The target is a response regulator from Bacteroidota, possibly a single domain of it.

Target sequence: MKKIAVLDDDLVVLEILEVALGNLYEVKLFDHPNKLISYLDNELPDLIVMDYLLHEKNGDLISKQIKENPVTNHIPIIMFSASILKPEIIENSKCDAYIAKPFDLAELENTIAHHLQNHS

Starting nanobody, numbered sequentially like the target: EVQLVESGGGLVQAGGSLRLSCAASGFTYPIYAMTWYRQAPGKEREWVAAIFNDGSIYYADSVKGRFTISRDNSKNTVYLQMNSLKPEDTAVYYCNVVEQPTPNTYVFYWGQGTQVTVSS

All structures and binding outcomes here are computer predictions, not measurements.

The first design makes three mutations in the nanobody: Y to M at position 32 in CDR1, and N to W at 104 and F to L at 108 in CDR3. Together they seem, in the model, to hurt binding badly. In the parent, Y32 lies against target L85 and hydrogen-bonds to its backbone, N104 bonds to the backbone of target A100 and P102, and F108 covers target L85 and C95 to A97. The variant has no reliable pose, so the loss cannot be traced to any one mutation, and the parent stays.

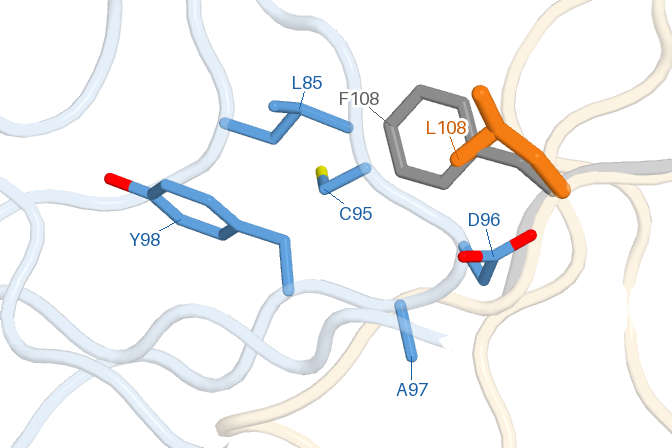
F to L at position 108, laid onto the parent's pose near target L85 and C95 to Y98, with the old side chain gray, the new one orange and target residues blue. These views use one predicted model apiece and draw its polar contacts as dashes; the text follows the consensus of the predictions, so the two can differ.

Changing only N to R at position 104 gives essentially no change in predicted affinity. Arginine keeps both hydrogen bonds to the backbone of target A100 and P102, and its longer side chain adds packing on target P102 and F103. The bond to A100 joins main chain to main chain, which may be why so different a side chain is tolerated. The extra packing brings no evident benefit, and N104 remains.

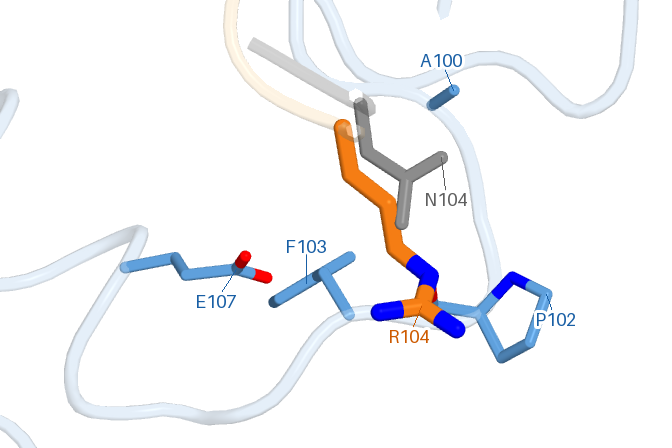
N to R at position 104, with target A100, P102, F103 and E107.

The next design combines F to W at position 52 in CDR2 with F to Y at 108 and Y to I at 109 in CDR3. Predicted binding is much weaker than the parent's. F52 rests on target P87 and I90, F108 on the patch around target L85, and Y109 hydrogen-bonds to target H114. The mutations enlarge two rings and remove a hydrogen-bonding group, but without a dependable pose their effects cannot be separated. None is kept.

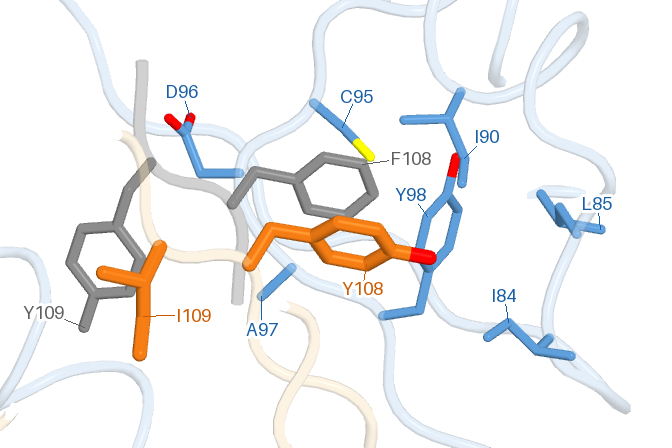
F to Y at position 108 and Y to I at 109, with target residues including L85, I90 and C95 to Y98.

With Y to V at position 32, Y to F at 106 in CDR3 and F to E at 108, binding is predicted to get much weaker. In the parent, all three rings touch target L85, and Y106 and F108 also pair their backbones with target Y98 and D96, as neighboring strands do. Glutamate would put a negative charge near the leucine and the acidic D96, a plausible cost, though the model settles on no pose that could show it. The parent is unchanged.

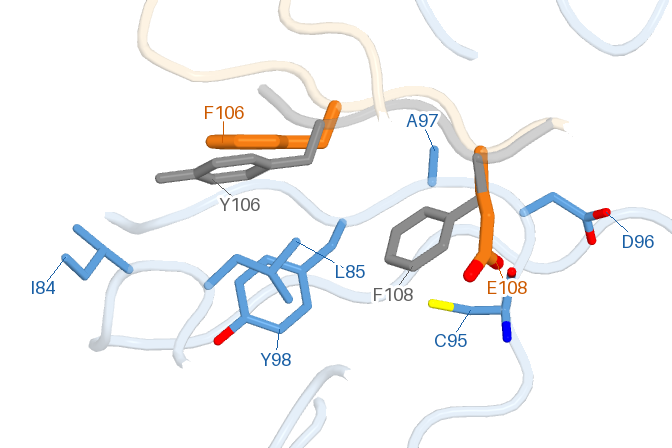
Y to F at position 106 and F to E at 108, laid onto the parent's pose near target I84, L85 and C95 to Y98.

If F to L at position 108 is made alone, predicted binding drops sharply. Leucine is still hydrophobic and could in principle make the same backbone bond to target D96, yet the complex can no longer be placed with confidence. The parent's contacts do not explain so large an effect. The mutation, which is discarded, could by itself account for the first design's loss, so that design says little about M32 or W104.

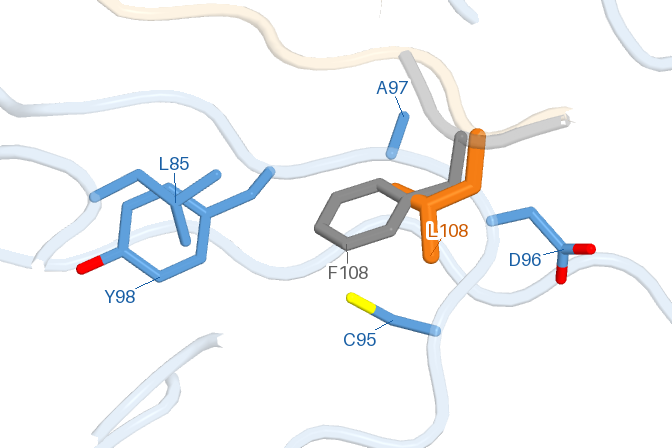
F to L at position 108, laid onto the parent's pose beside target L85 and C95 to Y98.

Another design carries Y to R at position 32, F to Y at 52 and V to A at 98 in CDR3. The set appears to hurt predicted binding. It alters the ring on target L85, the ring on target P87 and I90, and a valine that only grazes L85. Each mutation makes this largely nonpolar contact area more polar or less filled, but the pose is too uncertain to show which matters. All three are dropped.

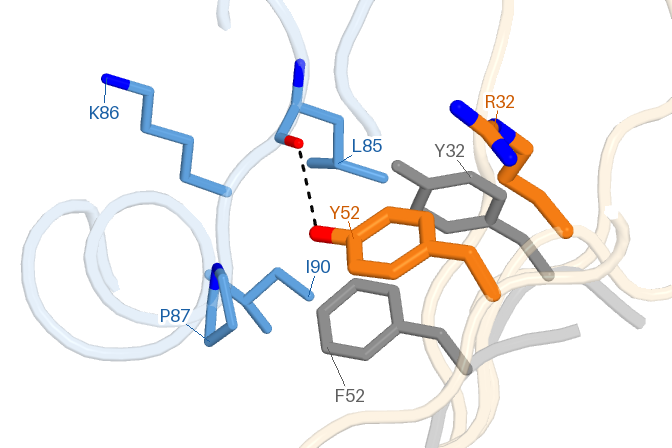
F to Y at position 52 and Y to R at 32, with target L85, K86, P87 and I90.

Combining Y to N at position 58 in CDR2, N to Y at 104 and Y to N at 109 gives a loss in predicted affinity. The design removes the rings that meet target P87 and H114, and adds one where the parent's N104 lies along target A100 and P102. Again no trustworthy pose emerges to divide the cost among them, and the starting nanobody remains the parent.

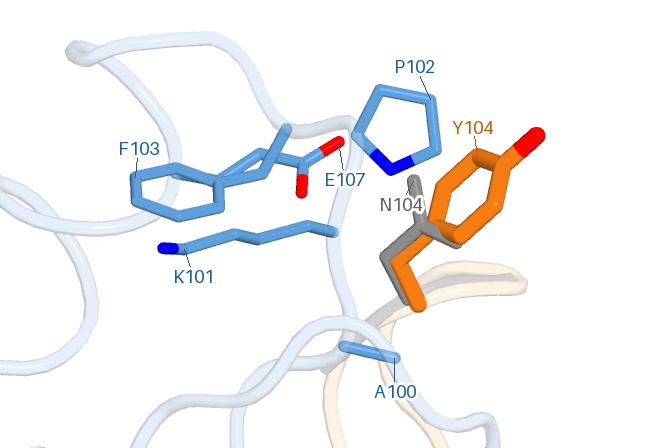
N to Y at position 104, with target A100 to F103 and E107.

The next mutations are A to L at position 33 in CDR1, F to Y at 52 and V to I at 107 in CDR3. Predicted binding is greatly improved. A33 only brushes target I90, whereas L33 packs against target P87. Y52 trades the phenylalanine's packing on P87 and I90 for a hydrogen bond to the backbone of target L85. I107 rests on target H114 and H115, which valine hardly reaches.

Nearby binder residues shift too. T35 meets target P87, and framework Y37 moves its hydrogen bond from the backbone of target I90 to that of P87 while gaining contact with target E91. Y32 loses its bond to target L85, and W47 its packing on E91. A closer fit around the proline's nonpolar ring is a reasonable inference, but no single mutation can take the credit. This design becomes the parent.

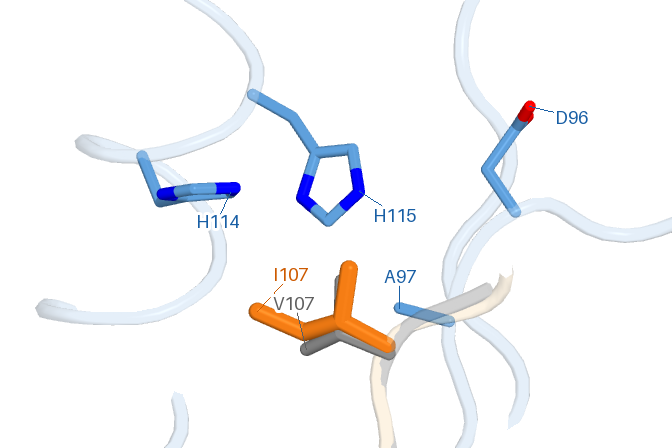
V to I at position 107, with target D96, A97, H114 and H115.

On this parent, Y to N at position 109 is expected to make binding neither stronger nor weaker. The tyrosine now only skims target H114, and asparagine makes no lasting contact. The ring thus appears dispensable in this pose, though replacing it gains nothing and Y109 stays.

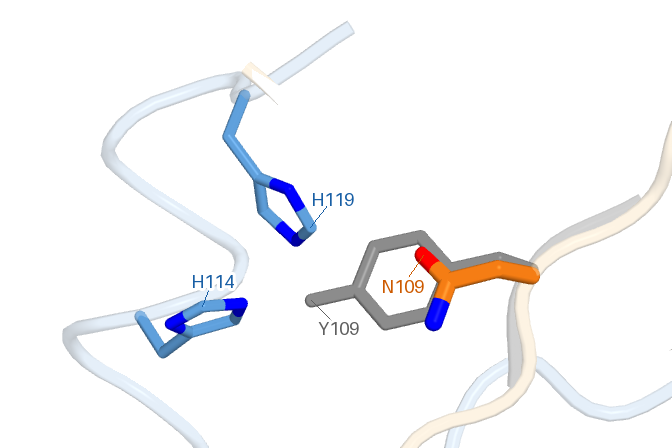
Y to N at position 109, with target H114 and H119.

If T to V is made at position 105 in CDR3, predicted binding goes up. Both residues pack on target I99 and E107, and the neighboring binder N104 gains contact with E107. Valine has nearly the shape of threonine, with a methyl in place of the hydroxyl. It may suit the isoleucine and the glutamate's carbon chain better because no polar group has to give up its water. V105 is carried forward.

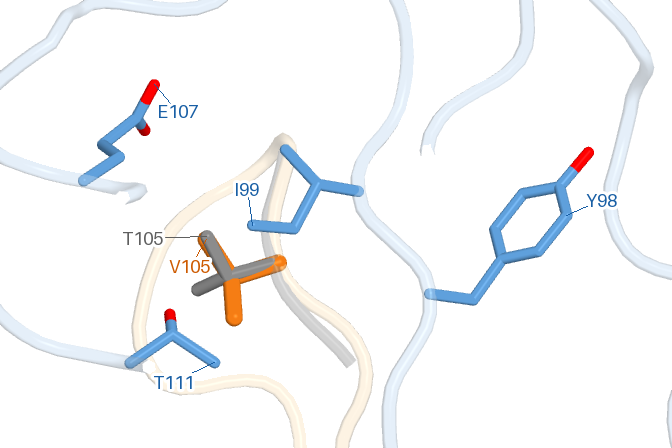
T to V at position 105, with target Y98, I99, E107 and T111.

N to W at position 96, at the base of CDR3, seems in the model to hurt binding severely. The asparagine sits against target I90, while tryptophan lies over target P87, E88 and E91. Binder L33, T35 and Y37 lose their packing or hydrogen bond to P87. Binder Y32 and V98 meet the proline instead, and Y52 bonds to target E88. The bulky ring probably displaces a well-fitted arrangement, and the new contacts do not compensate. N96 is retained.

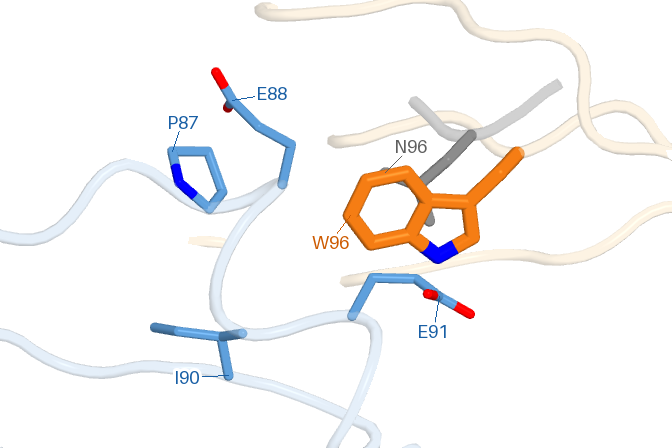
N to W at position 96, with target P87, E88, I90 and E91.

T to R at position 102 in CDR3 brings a predicted loss in affinity. Threonine both packs on target E107 and hydrogen-bonds to it. Arginine keeps only the packing and, despite its opposite charge, forms no salt bridge. Binder N104 also shifts from E107 to target A100. A short, well-placed hydroxyl appears to serve this glutamate better than a long, flexible cation, and T102 stays.

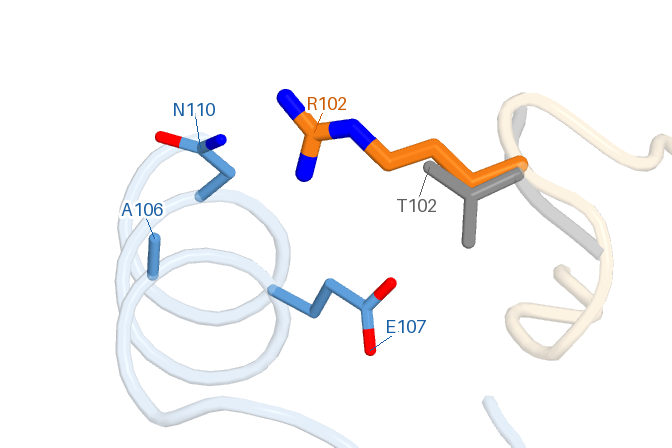
T to R at position 102, with target A106, E107 and N110.

With Y to G at position 109, predicted binding is weakened. Glycine gives up the faint contact with target H114, but so does asparagine, at no apparent cost. Here more distant contacts also go, including binder L33 on target P87 and the salt bridge from framework R45 to target E91. Glycine's flexibility may loosen the end of CDR3 and so disturb the whole pose. The mutation is not kept.

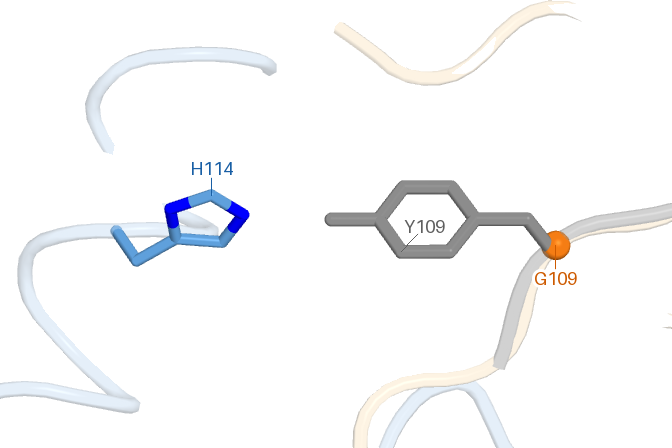
Y to G at position 109, with target H114.

F to P at position 108 is predicted to strengthen binding. In this parent, phenylalanine touches target L85, I90, C95, D96 and Y98, and shares a backbone hydrogen bond with D96. Proline, which has no amide hydrogen, loses that bond and packs only on D96 and Y98. Binder V105 leaves target I99 and I107 leaves target H114, while the Y52 bond to target L85, which comes and goes between models, is restored.

The contacts alone do not explain the gain. Proline restricts the backbone and may hold CDR3 in a suitable shape, which leucine could not do, although leucine was tried on a different parent. The P108 design becomes the parent.

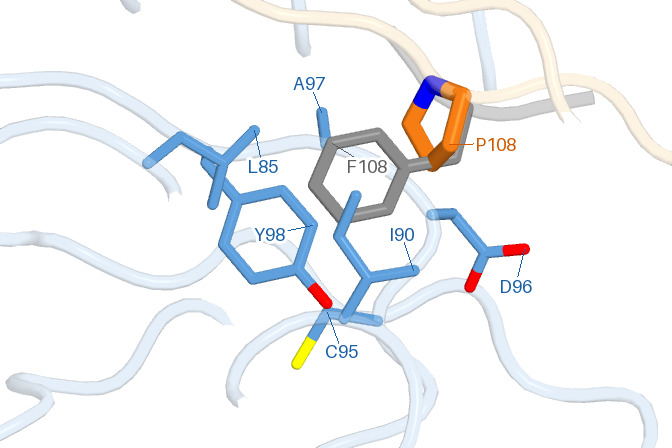
F to P at position 108, with target L85, I90 and C95 to Y98.

If Y to G is made at position 52, predicted binding goes down. Glycine has no steady contact with the target, and the tyrosine's hydrogen bond to the backbone of target L85 disappears. Binder Y32 takes up a bond to that backbone without making good the loss. This suggests that Y52 contributes through its bond, its bulk or its support of CDR2, and it is retained.

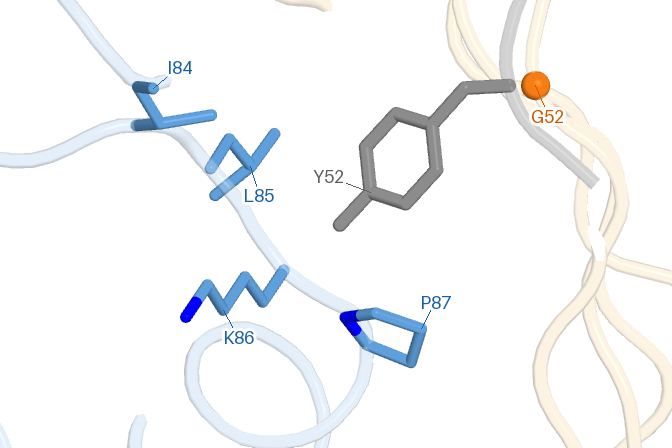
Y to G at position 52, with target I84 to P87.

T to V at position 35 in CDR1 seems neutral for predicted binding. Both side chains pack on target P87, while binder L33 loses its contact with P87 and binder V98 its contact with target L85. Any advantage of a less polar neighbor for the proline may be offset by those losses, and T35 stays.

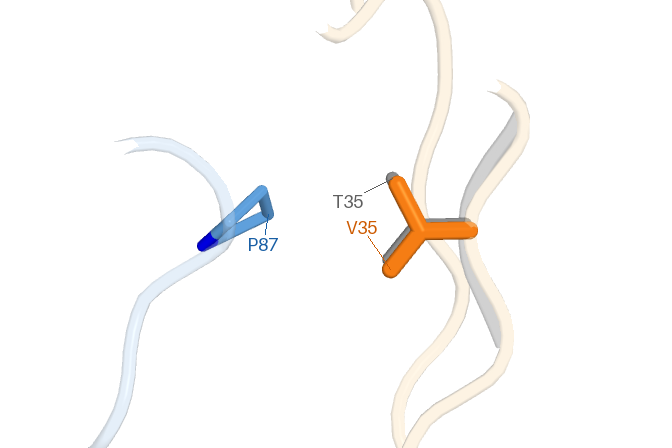
T to V at position 35, with target P87.

The best design overall carries A to L at position 33, F to Y at 52, T to V at 105, V to I at 107 and F to P at 108. It is predicted to bind far better than the starting nanobody, with a confidently modelled interface.

Its sequence: EVQLVESGGGLVQAGGSLRLSCAASGFTYPIYLMTWYRQAPGKEREWVAAIYNDGSIYYADSVKGRFTISRDNSKNTVYLQMNSLKPEDTAVYYCNVVEQPTPNVYIPYWGQGTQVTVSS

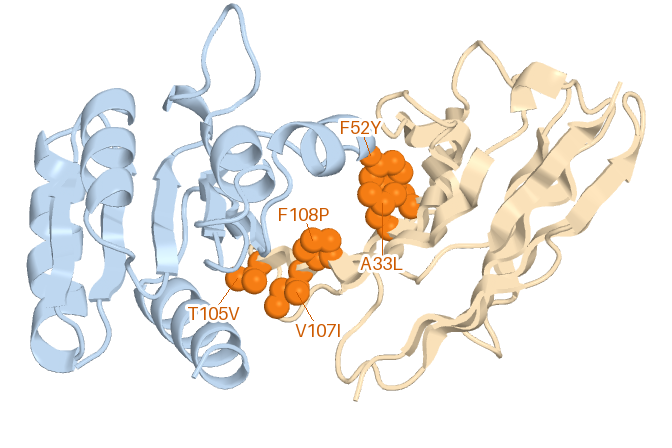
The whole final complex, with the target pale blue, the binder pale orange and the side chains that differ from the start as orange spheres.

The predictions favor a binder that holds two parts of this target. One is the stretch from target L85 to E91. Binder L33, T35, Y37 and W47 enclose P87, binder V98 and Y106 cover L85, and the tyrosines at 37 and 52 bond to the target's backbone. Framework R45 and E44 add salt bridges to target E91 and K64, though each also lies near like charge.

The other is the target strand from D96 to A100, together with E107. CDR3 pairs with the strand through the backbones of binder N104 and Y106. The favored side chains here are a small hydrogen-bonding residue at binder position 102, a small nonpolar one at 105 and, in the improved background, proline at 108. Isoleucine at 107 accompanies a large predicted gain but is never tested alone.

The models tolerate valine at binder position 35, arginine at 104 and asparagine at 109. They disfavor tryptophan at 96, arginine at 102, glycine at 52 or 109 and, at least in the starting nanobody, leucine at 108. Throughout, they favor a close fit around target P87 and an undisturbed CDR3 over extra bulk or additional contacts.